The starting design is a 119-residue nanobody set against a mostly helical patch of the bacterial protein Tetratricopeptide TPR_3.

Target sequence: MADTKTQTTTGATGATTDDKFKIPPAVMQKYPDLVALIKETESMTDAERTYWFQILPIMTDEQVNKLRGILAKEKEQLSKLDKEYEAELKRINDKHLLEWKEFETKKAREERKNAEAKAEVEDKKAEEDVLAQLNNV

Starting nanobody: QVQLVESGGGLVQAGGSLRLSCAASGSDFDDDIVGWYRQAPGKQRELVAAISQDGGTYYADSVKGRFTISRDNAKNTVYLQMNSLKPGDTAVYYCNLLDLDDDSLSFYWGQGTQVTVSS

Here is the predicted structure of the unmutated complex.
């Protein structure tokens, strides 16, 4: 399973969320990392993002640092969960592939045994036919 | 546990004034941001004004120049003075307190107070 977590958001166009949030220019200049974190935090609605962008200018530096830390920790935890999920999917897929290969090997072995038994019966019958022909003559 | 109680709502004629109060308990008001939101029928809740511990203020464009938010830390109370009221200001007004901790953030909400502005 090719689980490329392609960036589901295309961040290079004017279709970004920047324009819809009316982000104050001073906030963009002073806290570009936090602006990015707020935009990408999956647990927020757009209304919540708007709230943060509007109140950032009145927050103290200590409050801003607390918010940054909370959001960065959430991002890190979600990344860990994504990696664990991808690893579990790989384990399950590898197990199913191994089971499929074992089934195919077992099926091929059974088909070979059946063909060998059929060939042995046919060889024995041909031997009997030859003997019967020799006796009729 | 933080609790918020709003008061001061009511019925008022257009052009009139009201003063809303939000009394907080269970919070020291030290590093909190307190705000007023409003929600009109059929509309989403919107931030009207907010005030930080340091006295910094935010106002929505629709109320700038007419509403004033202030705080009295000795009483653990935040006020919203609403002047030049318009029928469009009719809504339930909610007090909100944002508490930032090192590991989490929490929003606390009051029950709301009705403001009705008649034409």
């Amino acid at each position: 399973m090719a689980d490329t977590k392609t960036q589901t958001t295309t961040g290079a166009t004017g279709a970004t969320t920047d324009d819809k949030f009316k982000i104050p220019p001073a906030v963009m200049q002073k806290y570009p990392d936090l602006v990015a974190l707020i935009k990408e935090t999956e647990s927020m609605t757009d209304a919540e993002r708007t709230y943060w962008f509007q109140i950032l200018p009145i927050m103290t530096d200590e409050q801003v640092n607390k918010l940054r830390g909370i959001l960065a920790k959430e991002k890190e935890q979600l990344s860990k969960l994504d990696k664990e999920y991808e690893a579990e999917l790989k384990r399950i897929n590898d197990k199913h592939l191994l089971e499929w290969k074992e089934f195919e090997t077992k099926k091929a072995r059974e088909e070979r045994k059946n063909a060998e038994a059929k060939a042995e019966v046919e060889d024995k019958k041909a031997e009997e036919d030859v003997l019967a022909q020799l006796n009729n003559v | 546990q933080v609790q918020l109680v709003e008061s001061g709502g009511g019925l008022v004629q257009a052009g009139g004034s009201l003063r809303l109060s939000c009394a907080a308990s269970g919070s020291d008001f030290d590093d909190d941001i307190v705000g007023w939101y409003r929600q009109a029928p059929g509309k989403q809740r919107e931030l009207v004004a907010a005030i930080s511990q340091d006295g910094g203020t935010y106002y929505a464009d629709s109320v700038k120049g007419r509403f004033t938010i202030s705080r009295d830390n000795a009483k653990n109370t935040v006020y919203l003075q609403m002047n030049s009221l318009k029928p469009g200001d009719t809504a339930v007004y909610y007090c909100n307190l944002l508490d930032l901790d090192d590991d989490s953030l929490s929003f606390y909400w009051g029950q709301g107070t009705q403001v009705t502005v008649s034409s």

Numbering runs sequentially along each chain, not by an antibody scheme. The binder's framework residues Tyr37 and Leu47 rest on target Tyr51. From CDR3, Leu98 and Phe107 cover target Tyr51 and Trp52, Leu100 meets target Gln63 and Leu67, and Leu105 spans target Trp52 and Ile70. CDR1 sets Ile33 against target Met59 and Gln63, while CDR2 brings Ser52 and Tyr58 to target Ile58. All structures and binding effects here are computed, not measured.

The first trial changes isoleucine 33 to phenylalanine and leucine 100 to tryptophan, and our model suggests that this hinders recognition. Phe33 additionally reaches target Ile55, and Trp100 spreads onto target Trp52, Met59 and Lys66. However, binder Ser52 loses target Ile58, and binder Leu98 leaves target Tyr51. The added bulk may unseat the binder, though neither mutation can be blamed alone. The starting design remains the reference, the best so far.

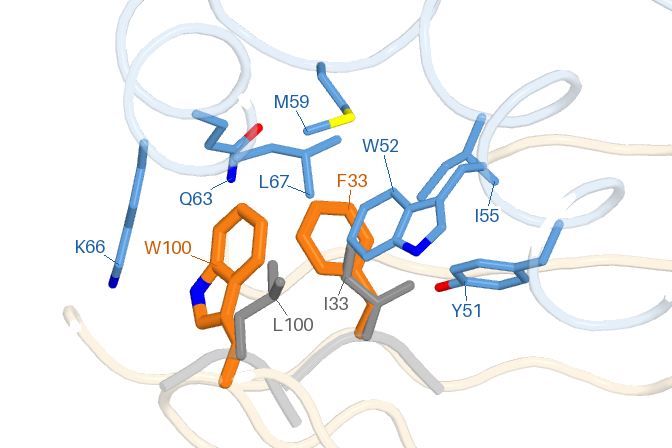
Isoleucine 33 to phenylalanine and leucine 100 to tryptophan, with the old binder laid onto the new pose, old side chains gray, new ones orange, and target residues including Trp52, Met59 and Gln63 blue. Here and below, any dashes link polar atoms that lie close in one sampled model; the text follows the consensus of the predictions, so the two can differ.

With glutamine 53 to glutamate, predicted engagement remains steady. The glutamine has no lasting partner, whereas the glutamate lies against target Thr60. That contact appears to add little, and the mutation is not kept.

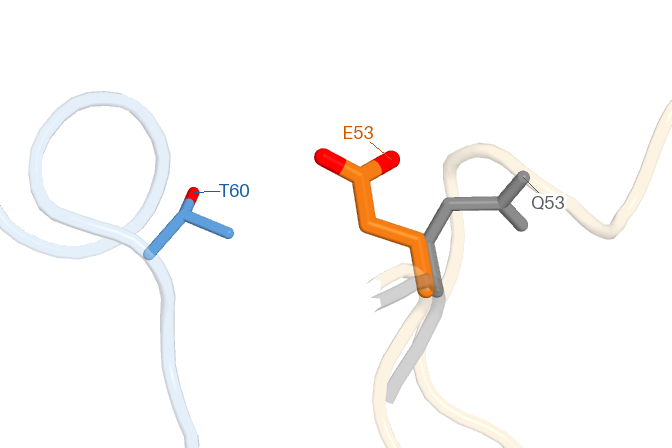
Glutamine 53 to glutamate, beside target Thr60.

Modelled binding improves on changing serine 52 to glycine. The serine leans on target Ile58 and hydrogen-bonds to its backbone; glycine gives up the bond and only grazes that residue, while binder Gln53 settles against target Thr60. Removing the side chain may let CDR2 fit the target's loop more comfortably, which could outweigh a hydrogen bond. This variant becomes the reference.

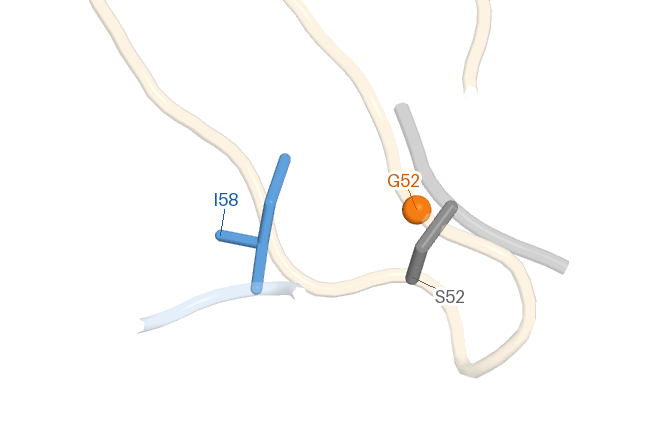
Serine 52 to glycine, beside target Ile58.

Change isoleucine 33 to tryptophan, and the nanobody is expected to bind far less readily. The indole retains target Ile55, Met59 and Gln63 and adds Ile58. But the backbone hydrogen bond from binder Asp31 to target Gln63 goes, as do the contacts of binder Gln53 with target Thr60 and binder Leu105 with target Ile70. Losses across all the CDRs suggest that the ring wedges the surfaces apart. Ile33 stays.

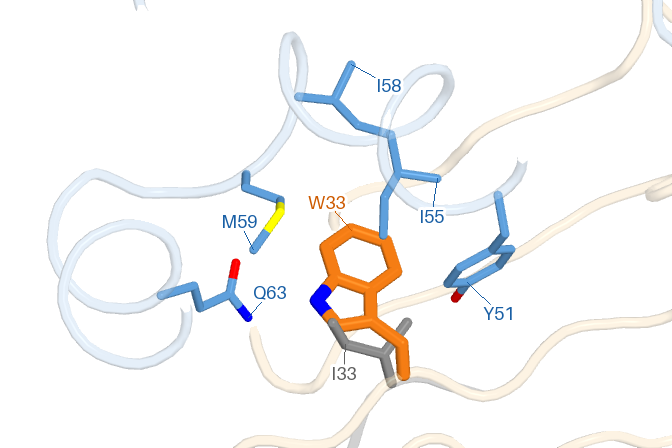
Isoleucine 33 to tryptophan, with the old binder laid onto the new pose, near target Ile55, Ile58, Met59 and Gln63.

Grafting glycine 56 to serine and phenylalanine 107 to tyrosine onto the reference loosens its predicted grip. Ser56 makes fuller contact with target Ile58, and Tyr107 keeps target Tyr51 and Trp52 while gaining a hydrogen bond to the latter. These apparent gains do not explain the decline, and the pair is dropped.

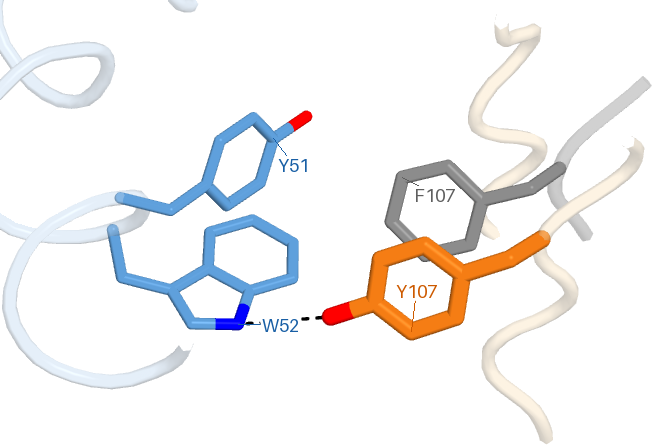
Phenylalanine 107 to tyrosine, with target Tyr51 and Trp52.

For threonine 57 to leucine, the computed call is no real difference. Either side chain merely brushes target Ile58, so the extra hydrocarbon probably finds little to bury against. A hydrogen bond appears between binder Tyr58 and target Gln54 without evident benefit, and the reference stands.

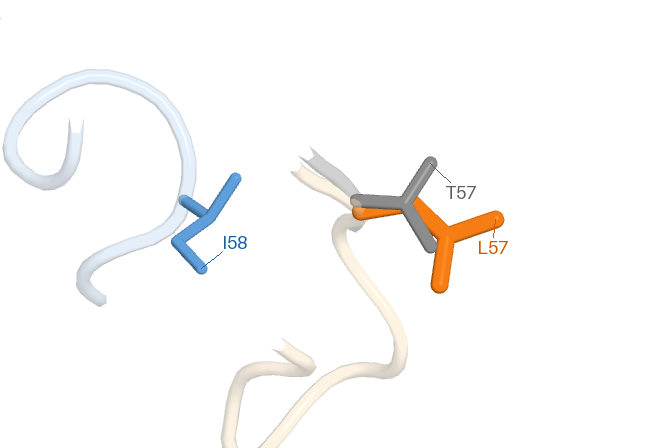
Threonine 57 to leucine, near target Ile58.

Our model suggests that tyrosine 58 to leucine has little effect on recognition. Leucine keeps target Gln54 and adds Ile58. Nearby, binder Leu47 and Leu98 leave target Tyr51 for Gln54 and Ile55 respectively, and binder Leu100 gains target Trp52. This looks like an even trade, and the tyrosine is retained.

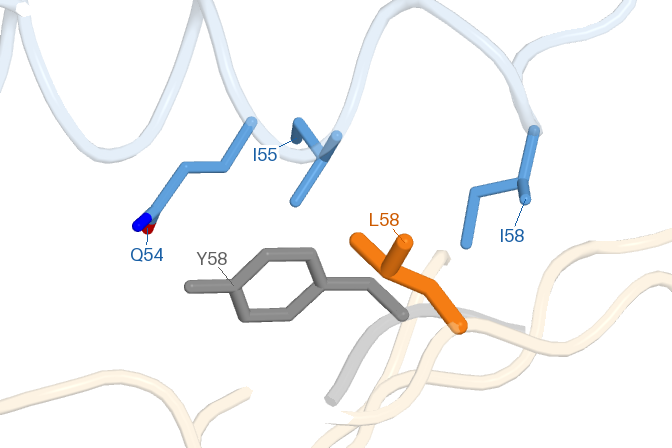
Tyrosine 58 to leucine, with target Gln54, Ile55 and Ile58.

The threonine 57 to alanine variant is predicted to engage the target about as well as the reference, and is set aside. Alanine, too, only skims target Ile58. With both a larger and a smaller replacement tolerated, this position seems peripheral.

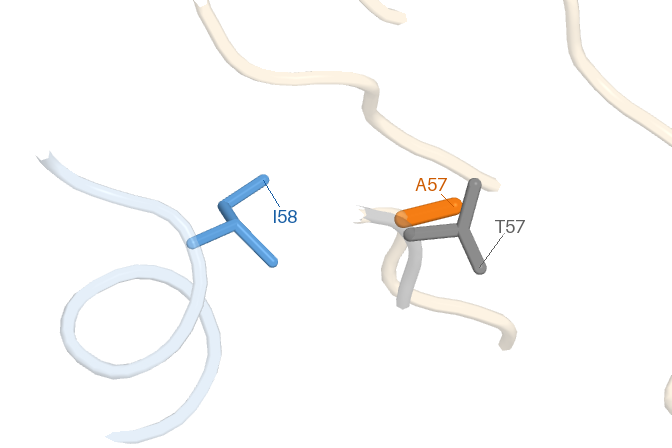
Threonine 57 to alanine, near target Ile58.

Computed binding is preserved under leucine 100 to methionine with phenylalanine 107 to isoleucine. In the reference, Leu100 contacts only target Gln63; the flexible methionine also reaches target Met59, Lys66 and Leu67. Ile107, meanwhile, loses the ring's hold on target Tyr51 and Trp52. Gain and loss may cancel, though the trial cannot separate them. Neither mutation is carried forward.

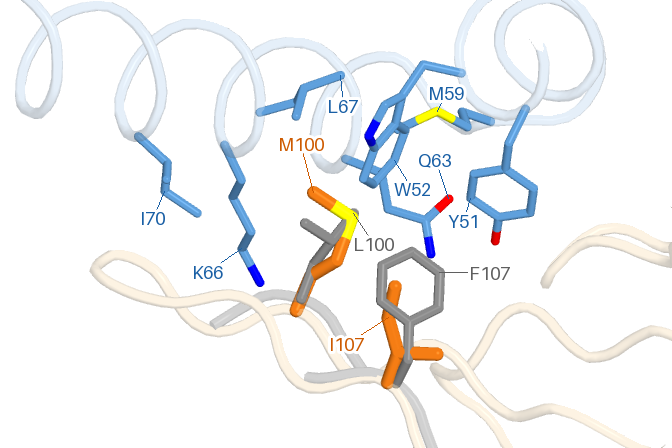
Leucine 100 to methionine and phenylalanine 107 to isoleucine, with target Tyr51, Trp52, Met59, Gln63, Lys66 and Leu67.

After aspartate 54 to glutamate, the nanobody is expected to bind as before. The extra methylene turns a glancing touch on target Thr60 into proper contact while keeping the charge. As with binder Glu53, simply reaching this threonine seems insufficient, and the reference is unchanged.

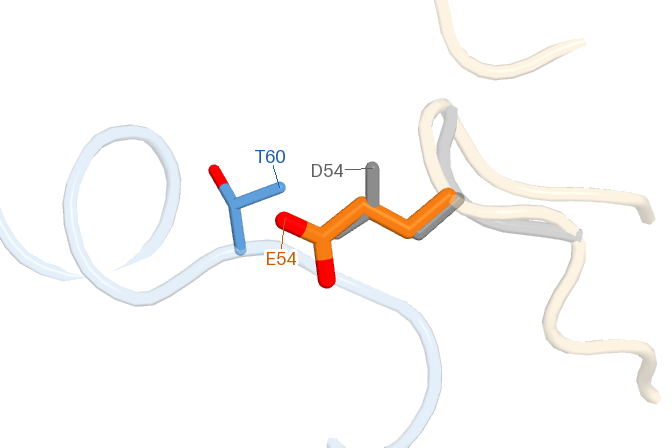
Aspartate 54 to glutamate, beside target Thr60.

Putting leucine 100 to glutamate and aspartate 103 to valine into the reference weakens its modelled grip. Glu100 keeps target Gln63 and adds Lys66, though without a salt bridge. Val103 meets target Leu67 and Leu71, where the aspartate hovered by target Ile70 and Lys73. Stripping water from a carboxylate at position 100 could be costly, but so could losing the aspartate. Both mutations are discarded.

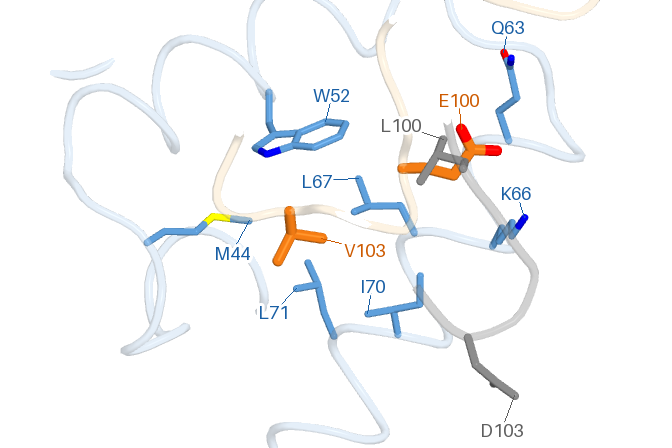
Leucine 100 to glutamate and aspartate 103 to valine, with target Gln63, Lys66, Leu67, Ile70 and Leu71.

For glycine 52 to aspartate, the prediction is worse binding. Glycine's light touch on target Ile58 gives way to equally faint contacts with target Ile58, Met59, Thr60 and Gln63. Binder Tyr58 gains a hydrogen bond to target Gln54, but binder Gln53 loses target Thr60. That contact is also absent with serine at 52, suggesting that even a modest side chain here obstructs CDR2. Gly52 stays.

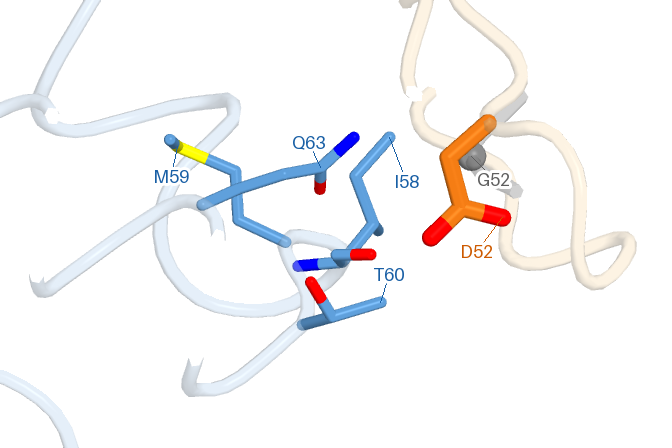
Glycine 52 to aspartate, with target Ile58, Met59, Thr60 and Gln63.

Our model suggests that glycine 56 to alanine leaves recognition much the same. The new methyl rests on target Ile58, which glycine scarcely reaches. There appears to be room for it but no reward, so it is not adopted.

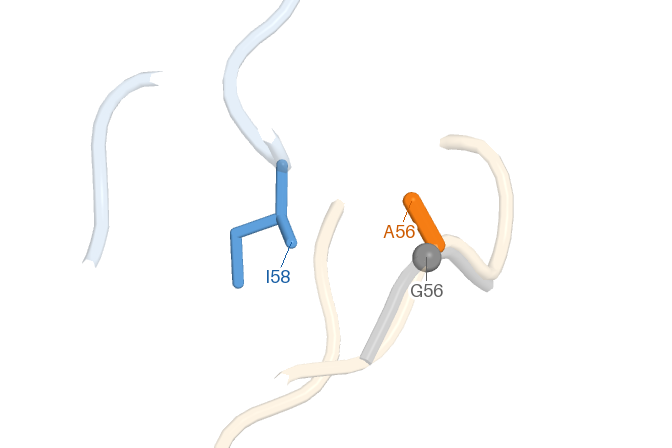
Glycine 56 to alanine, beside target Ile58.

With leucine 105 to tyrosine and phenylalanine 107 to arginine, predicted engagement strengthens. Tyr105 holds target Trp52 and Ile70 and extends to Leu67, while Arg107 keeps target Tyr51 but releases Trp52. Binder Leu47 shifts from target Tyr51 to Gln54, binder Tyr58 hydrogen-bonds to that glutamine, and binder Leu100 gains target Lys66. A broad ring plausibly covers the hydrophobic patch better, and arginine can lie along an aromatic face with its charge still solvated. The credit belongs to the pair, which enters the reference.

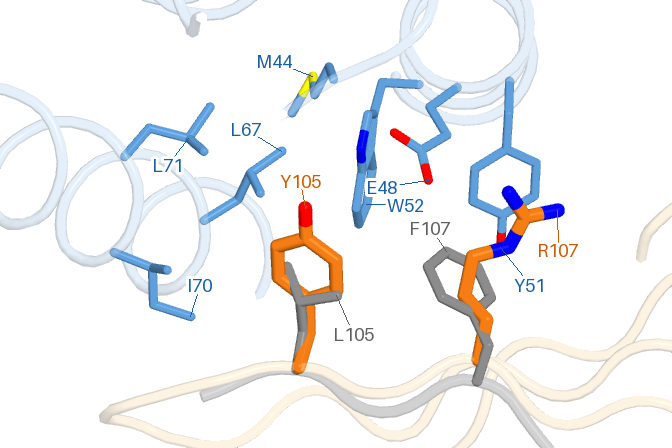
Leucine 105 to tyrosine and phenylalanine 107 to arginine, with target Tyr51, Trp52, Leu67 and Ile70.

Modelled binding is maintained under alanine 50 to serine. Both residues make only marginal contact with target Ile55 and Ile58, and the hydroxyl finds no partner on the target. The alanine is kept.

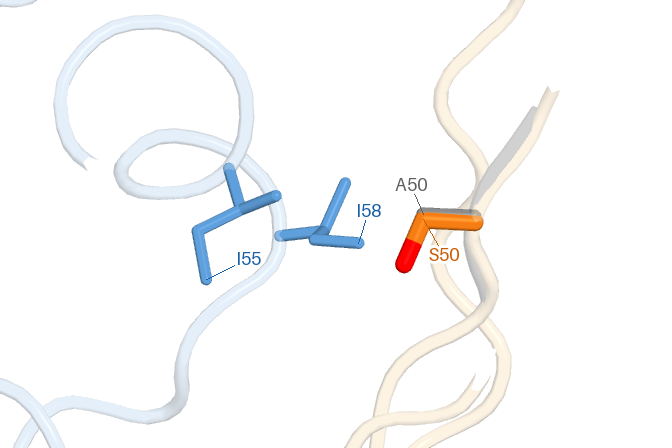
Alanine 50 to serine, near target Ile55 and Ile58.

The best design overall combines serine 52 to glycine, leucine 105 to tyrosine and phenylalanine 107 to arginine. It is predicted to bind far better than the start, with a confidently modelled interface.

Final nanobody: QVQLVESGGGLVQAGGSLRLSCAASGSDFDDDIVGWYRQAPGKQRELVAAIGQDGGTYYADSVKGRFTISRDNAKNTVYLQMNSLKPGDTAVYYCNLLDLDDDSYSRYWGQGTQVTVSS

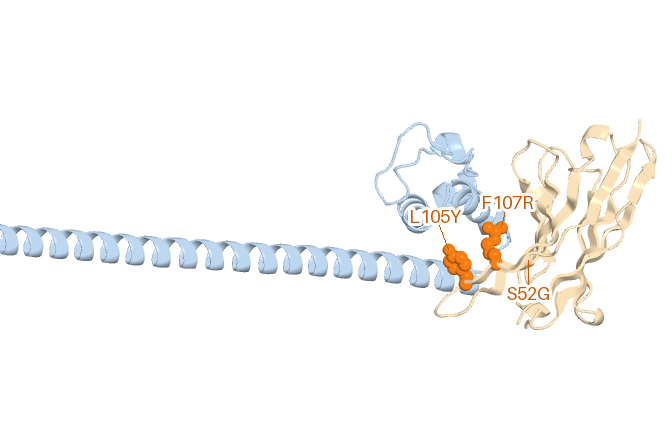
The whole final complex, with the target pale blue, the binder pale orange and the side chains that differ from the start as orange spheres.

Against this target, the predictions favor hydrophobic and aromatic cover of the helices: binder Tyr37, Leu98 and Arg107 on target Tyr51, and binder Tyr105 across target Trp52, Leu67 and Ile70. Tyr105 and Arg107 are supported only as a pair. Polar links complete the site, with hydrogen bonds from binder Gln53 and the Asp31 backbone to target Gln63 and from binder Tyr58 to target Gln54, plus a salt bridge from binder Asp102 to target Lys66.

Near the target's Met59 and Thr60 loop, the predictions favor compact binder residues: glycine at 52 over serine or aspartate, and isoleucine at 33 over a large ring. Leucine suits position 100, with methionine tolerated in one pairing, whereas tryptophan and glutamate there appear only in pairs that fare worse, as does Ser56 with Tyr107. The single substitutions tried at binder positions 50, 53, 54, 56, 57 and 58 make little difference. Above all, the predictions argue against bulk that gains local contacts at the expense of the rest of the interface.